The binder covered a largely helical surface of a transglycosylase SLT domain-containing protein from Betaproteobacteria. This surface brought together a stretch near the target's N terminus, a short central segment and the C-terminal helix with its tail, and it mixed nonpolar side chains with charged ones.

Target sequence: MMDMPQDMQERVMCSITAAIKYEIPANILLAIAEKEGGKPGQWVRNSNGTHDVGSLQFNTAYLQDLSRYGITADHVAQADCYAHDLAAWRVRQHIKNDRSDIWTKAANYHSRMPEYNSRYRADLIARAVKWVDWLEERFGGE

The starting design was a 65-residue minibinder that met the target mainly through its first and third helices: MNLEILIAVLASFKKFLSPKYKRKAAKLIEKLKKSGGFSSKEKKEVQKEIKEIFKEYRKILKKEQ

Predicted complex (target, then binder):
Amino acid sequence: MMDMPQDMQERVMCSITAAIKYEIPANILLAIAEKEGGKPGQWVRNSNGTHDVGSLQFNTAYLQDLSRYGITADHVAQADCYAHDLAAWRVRQHIKNDRSDIWTKAANYHSRMPEYNSRYRADLIARAVKWVDWLEERFGGE
Amino acid sequence: MNLEILIAVLASFKKFLSPKYKRKAAKLIEKLKKSGGFSSKEKKEVQKEIKEIFKEYRKILKKEQ
Repeated sequence: MMDMPQDMQERVMCSITAAIKYEIPANILLAIAEKEGGKPGQWVRNSNGTHDVGSLQFNTAYLQDLSRYGITADHVAQADCYAHDLAAWRVRQHIKNDRSDIWTKAANYHSRMPEYNSRYRADLIARAVKWVDWLEERFGGE
Repeated sequence: MNLEILIAVLASFKKFLSPKYKRKAAKLIEKLKKSGGFSSKEKKEVQKEIKEIFKEYRKILKKEQ
């Protein structure tokens, strides 16, 4: 039960609490965070000059669109749950507003373009099934 | 410790379950919140109920693959 590094345990807890707050399944947000694969303070430069920032690897162009709400790249780079809350909110908007099955809606987080959505969707489902197993094993016994 | 997390995880799945299992999950969550402790028999029953909810949710997820 203590195989996971402490900072990763904190990120997993951030995903769970954010998912509850924004009324999305915990395993979906866990899957998205795992697929994005970022770390607090991480900045990865893209060829077009933008950066992917923090635990959820938010793109700075996307964050620029959100700047009117006071959301900044520094916020999502922090070692707290801020990036997970933002990701949960973003997923919730797709689940609430988009059409189709829940997995296509969740994958709209990445892209609404059919080819990119379907690839992300397939990977997302595989990760989400694994996270359900993990959640049951970690919390469902005893 | 882990009980609070389990309750939160079950709550996050509940909305996506069929009406039958939504009711089962809601009752299970209330049972877990009010517990002062479980007998050995009650613990086995609760564990079976948890497993049933996870099994049904897993079934729903796999239908979408």

All structures and binding outcomes described here were computed, not measured, and however plausible, they remain predictions. Each round altered the best design so far, termed the reference, and was compared with it.

Round 1 set Ala11 to Glu against the reference, and predicted binding was a tie. Neither side chain at this position in the binder's first helix made steady contact with the target, so the added charge apparently had nothing to act on. Ala11 was retained.

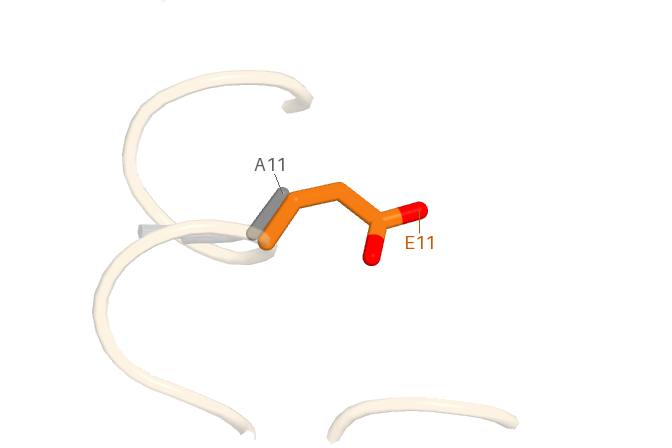
Ala11 to Glu, with the old side chain gray and the new one orange; target residues, blue in other close-ups, were too distant to draw. Dashes in these pictures mark polar contacts in a single prediction; some don't hold up in repeat predictions, and the text doesn't count them.

Round 2 combined Ile5 to Met with Ala8 to Pro: modelled binding improved greatly over the reference. In the first helix, Ile5 had touched only target Phe139, whereas the longer, flexible methionine also reached target Met13 and Ile16. Pro8 lay against target Ile20, as alanine had. Nearby, binder Met1 and Asn2 gained backbone hydrogen bonds to target Gly141 and Phe139, respectively, and target Gly140 contacted binder Leu6 in place of Ile50. Wider nonpolar coverage and a better-seated N terminus may explain the gain, although neither replacement could be credited alone. Both were carried forward.

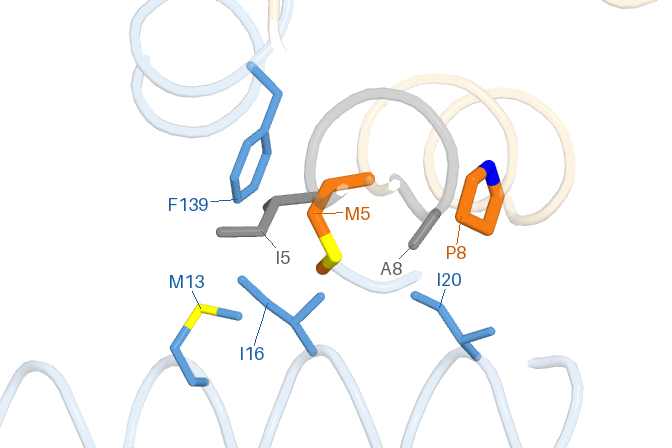
Ile5 to Met and Ala8 to Pro, with target Met13, Ile16, Ile20 and Phe139.

Round 3 considered Phe54 to Ile, which was predicted to worsen binding greatly. From the binder's third helix, the phenyl ring had rested on Val132, Leu135 and Glu136 of the target's C-terminal helix. The variant could not be placed reliably on the target. Since isoleucine is also nonpolar, the ring's size and flat shape probably mattered.

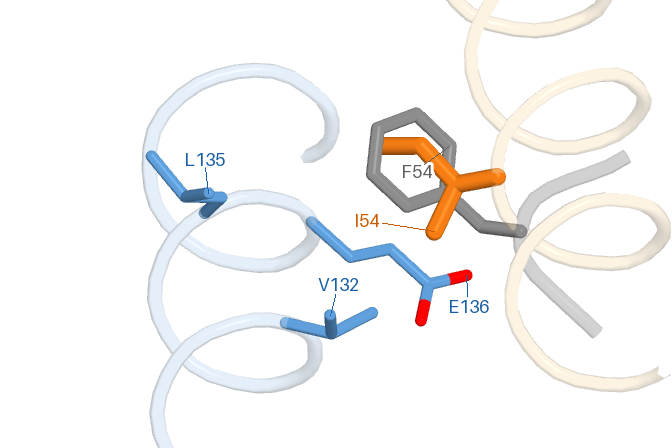
Phe54 to Ile, with target Val132, Leu135 and Glu136.

When Gln47 to Lys and Glu64 to Phe were introduced in round 4, predicted affinity held. In the third helix, Gln47 had only grazed the target's tail, while lysine formed a salt bridge with Glu142 there. Phe64 lost the salt bridge and backbone hydrogen bond to target Arg121, but lay against target Asp101 and Trp103 without the former like-charge pairing with Asp101. These changes may have cancelled or each been small, and neither replacement was kept.

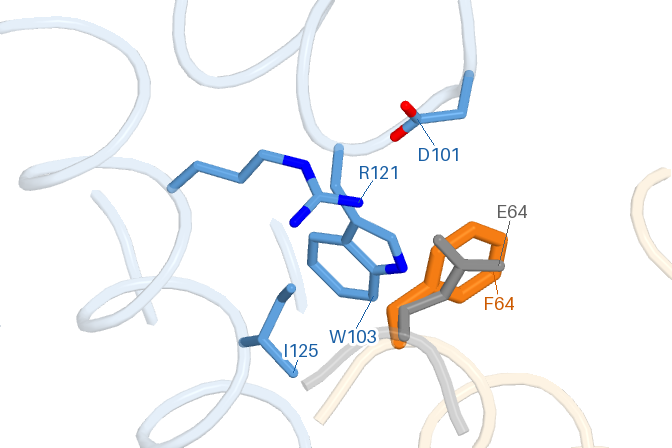
Glu64 to Phe, with target Asp101, Trp103, Arg121 and Ile125.

Round 5 compared Leu61 to Tyr plus Lys62 to Val with the reference, and the computed advantage went to the reference by a wide margin. Leu61, in the third helix, had nestled among target Trp103, Val129 and Val132. Tyrosine kept these neighbours and added hydrogen bonds to target Asn27 and the backbone of Ala128, while Val62 lost the lysine's contact with target Val129. Other contacts shifted, including the loss of that between binder Ser12 and target Pro25. The bulkier ring may have disturbed the fit, but its effect could not be separated from that of Val62.

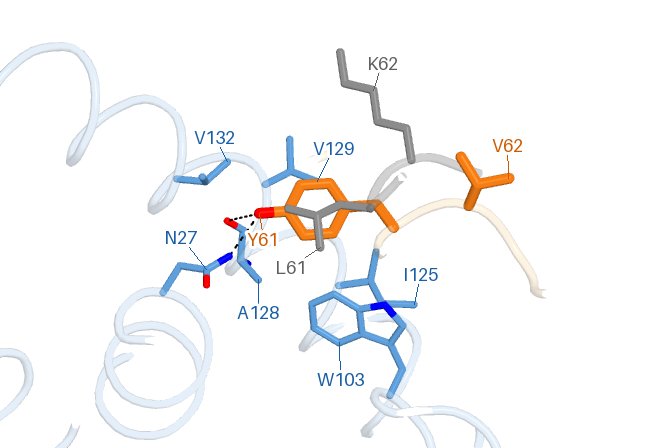
Leu61 to Tyr and Lys62 to Val, with target Asn27, Trp103, Ala128, Val129 and Val132.

Round 6 changed Leu61 to Met: modelled binding held steady. Methionine preserved the contacts with target Trp103, Val129 and Val132 and added a backbone hydrogen bond to Trp103. A flexible nonpolar side chain of similar volume seemed to serve equally well, and Leu61 stayed.

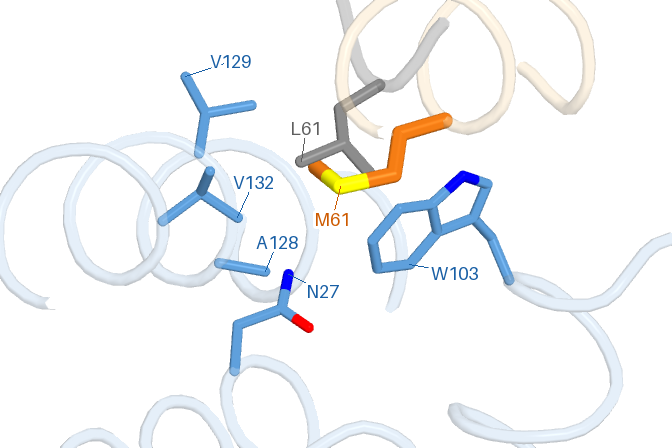
Leu61 to Met, with target Trp103, Val129 and Val132.

Round 7 examined Phe16 to Val with Leu61 to Val, a pair predicted to weaken binding severely. Phe16, in the first helix, had covered target Pro25 and Ile102, which valine scarcely reached. Val61 still met target Trp103 and Val129 but exchanged Val132 for Ala128. Both smaller side chains probably left nonpolar surface poorly filled, though their shares of the loss were unknown.

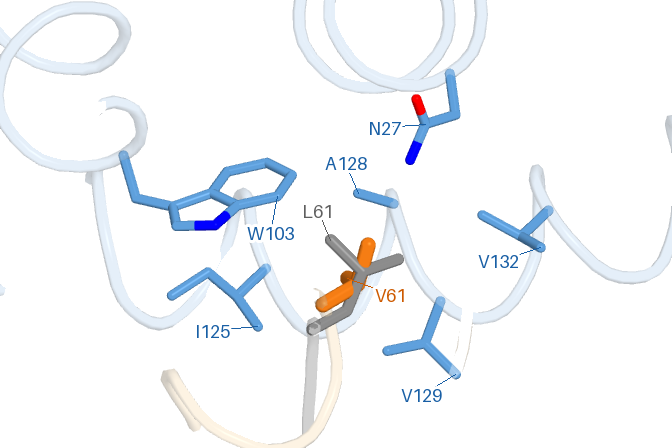
Leu61 to Val, with target Trp103, Ala128, Val129 and Val132.

With Met1 to Lys placed in the binder in round 8, expected affinity fell. Met1 had rested on target Gly140 and made a backbone hydrogen bond with Gly141, whereas lysine found no steady partner. Binder Asn2 also lost its hydrogen bond to target Phe139, and binder Met5 its contact with target Ile16. Although some contacts formed elsewhere, the charged side chain appeared to loosen the binder's N terminus.

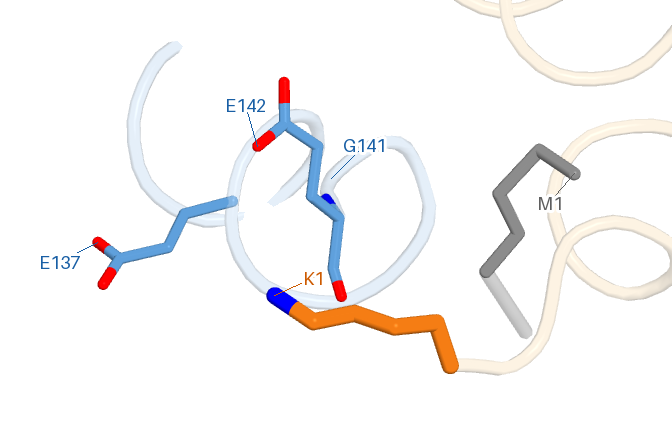
Met1 to Lys, with the old binder laid onto the new pose beside target Glu137, Gly141 and Glu142.

Round 9 weighed Gln47 to His and Tyr57 to His against the reference, and the prediction strongly favored the reference. In the third helix, Tyr57 had hydrogen-bonded to target Asn27 and leaned on both Asn27 and Val132, while Gln47 hardly touched the target. No dependable binding arrangement emerged for the variant. Loss of the tyrosine's reach was the likelier cause, but it was not tested alone.

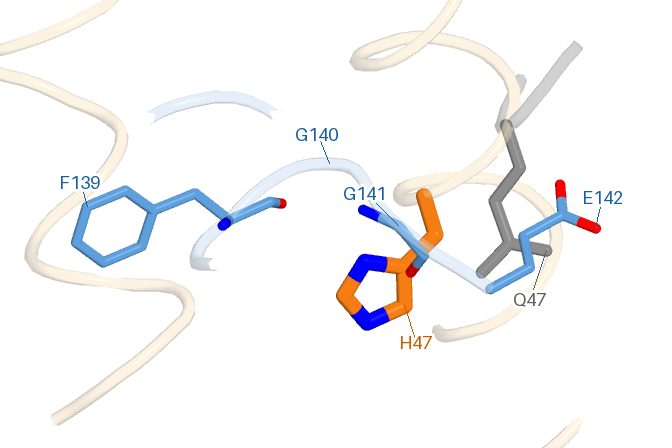
Gln47 to His, with target Phe139, Gly140, Gly141 and Glu142.

Round 10 paired Lys43 to Asn with Phe54 to Arg: computed binding deteriorated sharply. Lys43, in the third helix, had made no steady target contact, and the variant's position on the target was uncertain. A charged side chain would plausibly suit target Val132 and Leu135 poorly, in keeping with the sensitivity of Phe54 in round 3.

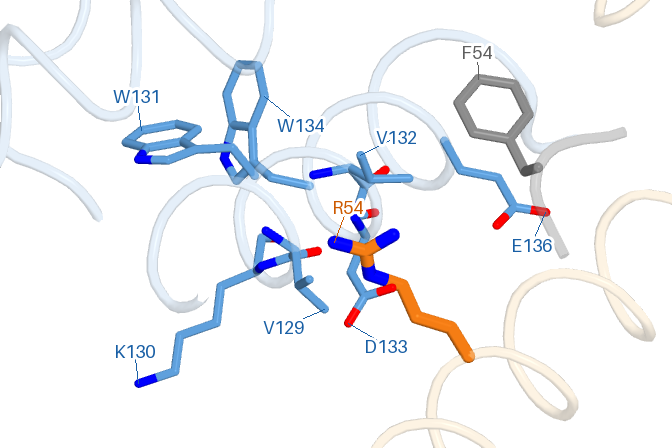
Phe54 to Arg, laid onto the earlier pose, with target residues including Val132, Asp133 and Glu136.

Round 11 considered Gln47 to Arg, which left predicted binding about the same. Where glutamine had brushed target Gly141 and Glu142, arginine settled against Glu142 without forming a salt bridge. Binder Val9 also gained contact with target Phe139. These additions seemed to count for little, and Gln47 was retained.

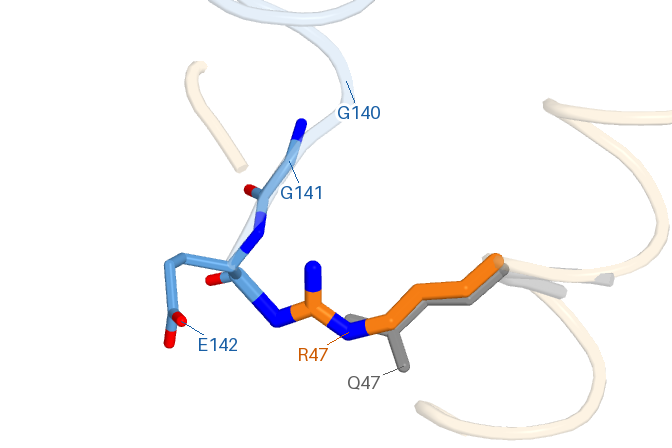
Gln47 to Arg, with target Gly140, Gly141 and Glu142.

When Asn2 to Ala and Phe54 to Glu were introduced in round 12, modelled affinity fell steeply. Asn2 had engaged target Phe139 through packing and a backbone hydrogen bond, but the variant gave no trustworthy pose for comparison. Glu54 would replace an aromatic ring with a negative charge near target Asp133 and Glu136, a likely penalty, although Ala2 may have contributed.

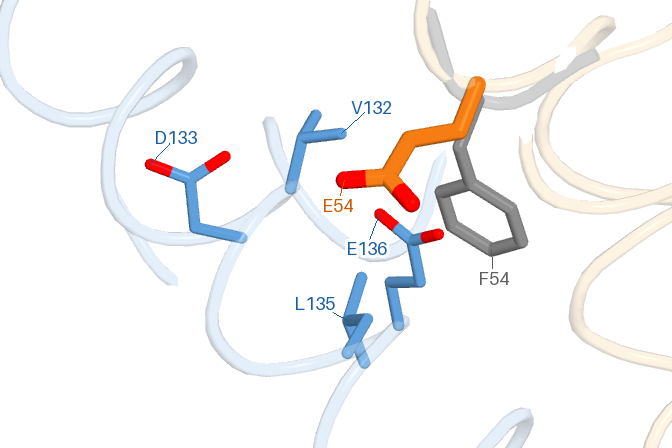
Phe54 to Glu, laid onto the earlier pose, with target Val132, Asp133, Leu135 and Glu136.

Round 13 set Phe16 to Ile and Phe54 to Tyr against the reference, which held a large predicted advantage. The new contacts could not be assigned with confidence. Isoleucine may have covered target Pro25 and Ile102 less fully, or the tyrosine hydroxyl may have fitted poorly near target Val132 and Leu135. Whether Tyr54 alone would be tolerated remained open.

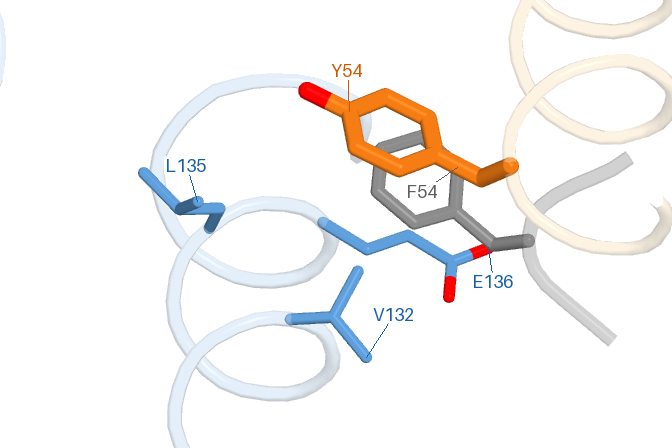
Phe54 to Tyr, with target Val132, Leu135 and Glu136.

Round 14 combined Ser12 to Gln with Gln65 to Lys: predicted binding deteriorated. The small Ser12, in the first helix, had sat against target Pro25 and hydrogen-bonded to the backbone of Ala26. Glutamine gave up both for a contact with target Glu23, and binder Val9 lost touch with target Leu135. At the binder's C terminus, Lys65 met target Ile125 as before, although nearby Glu64 lost its salt bridge to target Arg121. The contacts pointed toward position 12 without isolating it.

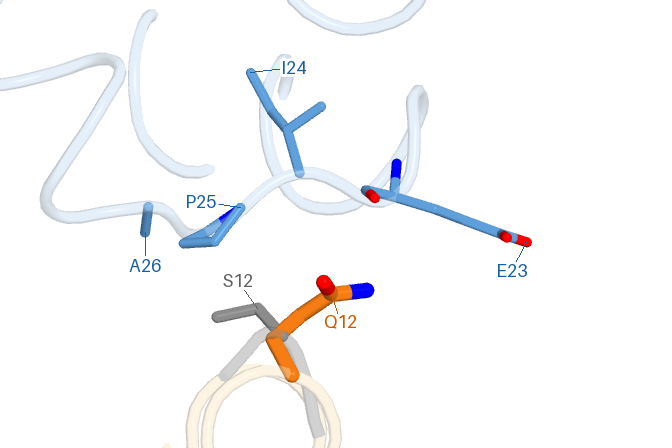
Ser12 to Gln, with target Glu23, Ile24, Pro25 and Ala26.

Round 15 examined Phe54 to Pro with Leu61 to Gln, which together greatly worsened computed binding. Both original side chains had flanked target Val132, and no reliable complex was obtained without them. Proline could have distorted the third helix as well as removing the ring, while glutamine would bring a polar amide into a nonpolar site.

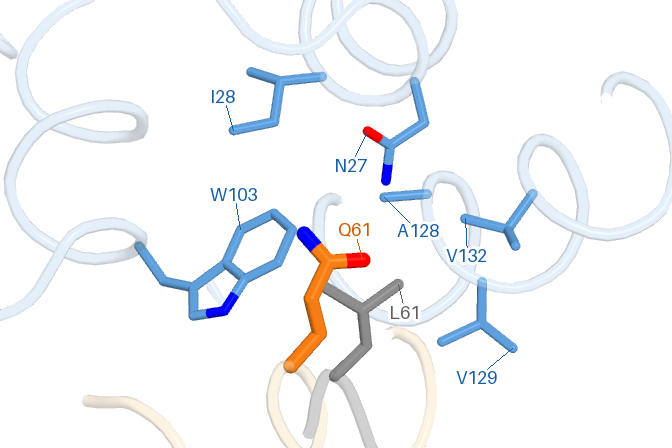
Leu61 to Gln, laid onto the earlier pose, with target Trp103, Val129 and Val132.

With Pro8 to Asp placed in the binder in round 16, expected affinity fell. Aspartate still touched target Ile20, though a carboxylate is a poor partner for that side chain. Binder Met1 and Asn2 lost their backbone hydrogen bonds to the target, and binder Leu6 its contact with target Gly140. These interactions had appeared in round 2, suggesting that position 8 influenced the seating of the N terminus.

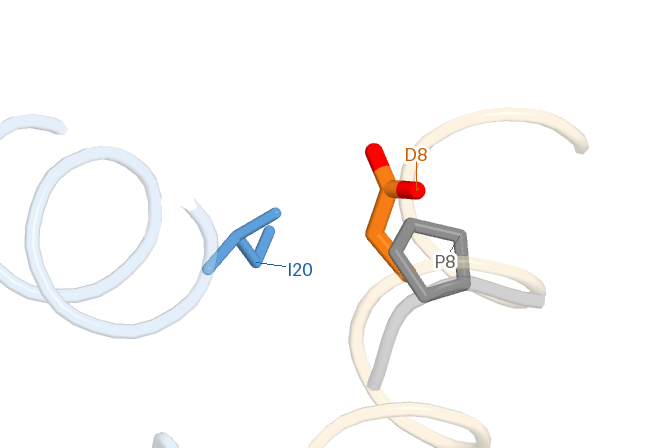
Pro8 to Asp, with target Ile20.

Round 17 compared Asn2 to Asp with the reference, and the predicted advantage went to the variant. In the binder's N-terminal loop, aspartate kept the packing and backbone hydrogen bond with target Phe139 and added a salt bridge to target Arg138. The gain probably came from supplying a complementary charge with almost no change in shape. This variant became the reference.

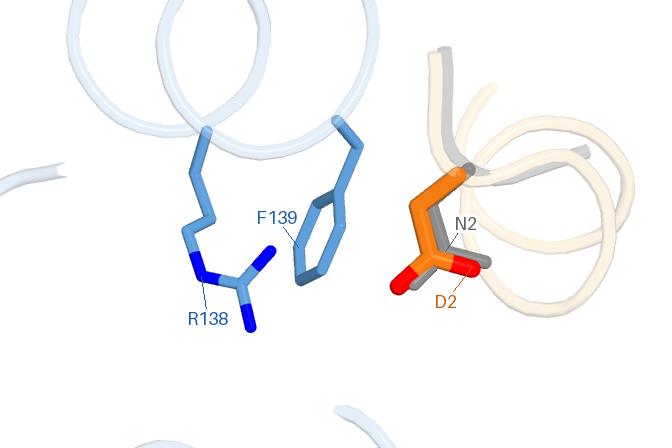
Asn2 to Asp, with target Arg138 and Phe139.

Round 18 changed Glu64 to Ala: modelled binding held steady. Alanine retained the contact with target Trp103 and the backbone hydrogen bond to target Arg121. Losing the salt bridge to Arg121 may have been offset by relief of repulsion from target Asp101, consistent with round 4. Glu64 was kept.

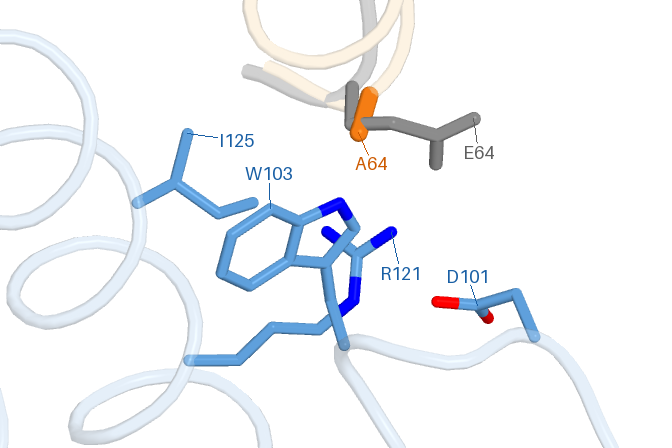
Glu64 to Ala, with target Asp101, Trp103, Arg121 and Ile125.

Round 19 revisited Gln47 to Arg, now alongside Asp2, and it was predicted to worsen binding. Arginine again turned a glancing approach to the target's tail into contact with Glu142. The contacts did not explain the difference from round 11, and the replacement was not kept.

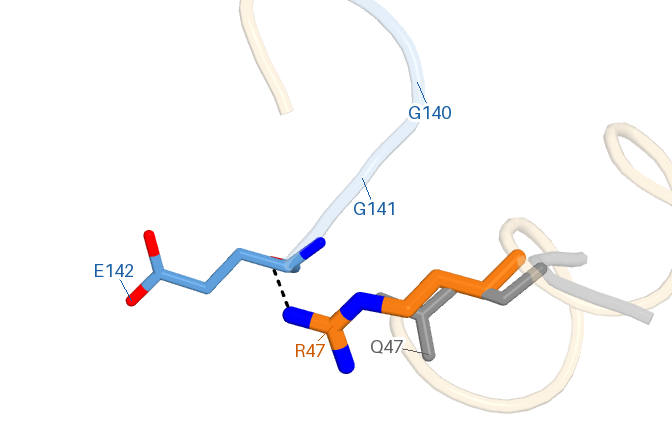
Gln47 to Arg, beside target Gly140, Gly141 and Glu142.

The best design overall was that of round 17, carrying Asn2 to Asp, Ile5 to Met and Ala8 to Pro. It had a confidently modelled interface and was predicted to bind far better than the starting design.

Final sequence: MDLEMLIPVLASFKKFLSPKYKRKAAKLIEKLKKSGGFSSKEKKEVQKEIKEIFKEYRKILKKEQ

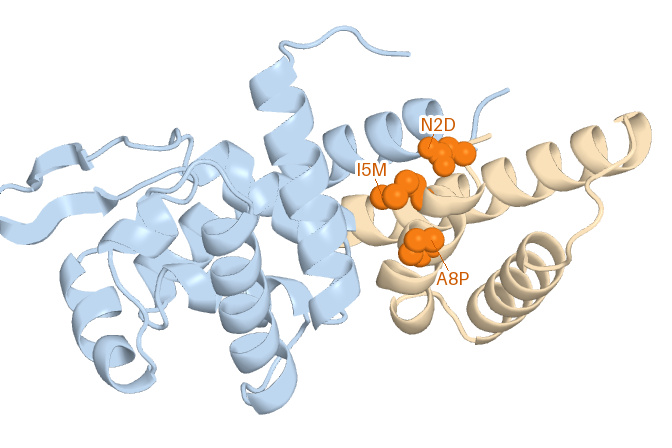
The whole final complex, with the target pale blue, the binder pale orange and side chains differing from the start as orange spheres.

Taken together, the predictions favored a binder with closely fitted nonpolar side chains along its third helix: phenylalanine at position 54 against target Val132 and Leu135, and leucine or methionine at 61 among target Trp103, Val129 and Val132. They also supported binder Tyr57 beside target Asn27, binder Phe16 over target Pro25 and Ile102, and a small hydrogen-bonding residue at 12, although that evidence came only from paired replacements. The gains arose near the binder's N terminus, where the models preferred Met5 and Pro8 together against target Met13, Ile16, Ile20 and Phe139, aspartate at 2 facing target Arg138, and methionine at 1 along the target's tail. Binder positions 11 and 64 tolerated the replacements tried, and changing 47 brought no benefit. The predictions argued against replacing Phe54, putting lysine at 1 or aspartate at 8, shrinking 16 and 61 together, or counting on added hydrogen bonds to make up for a disturbed nonpolar fit.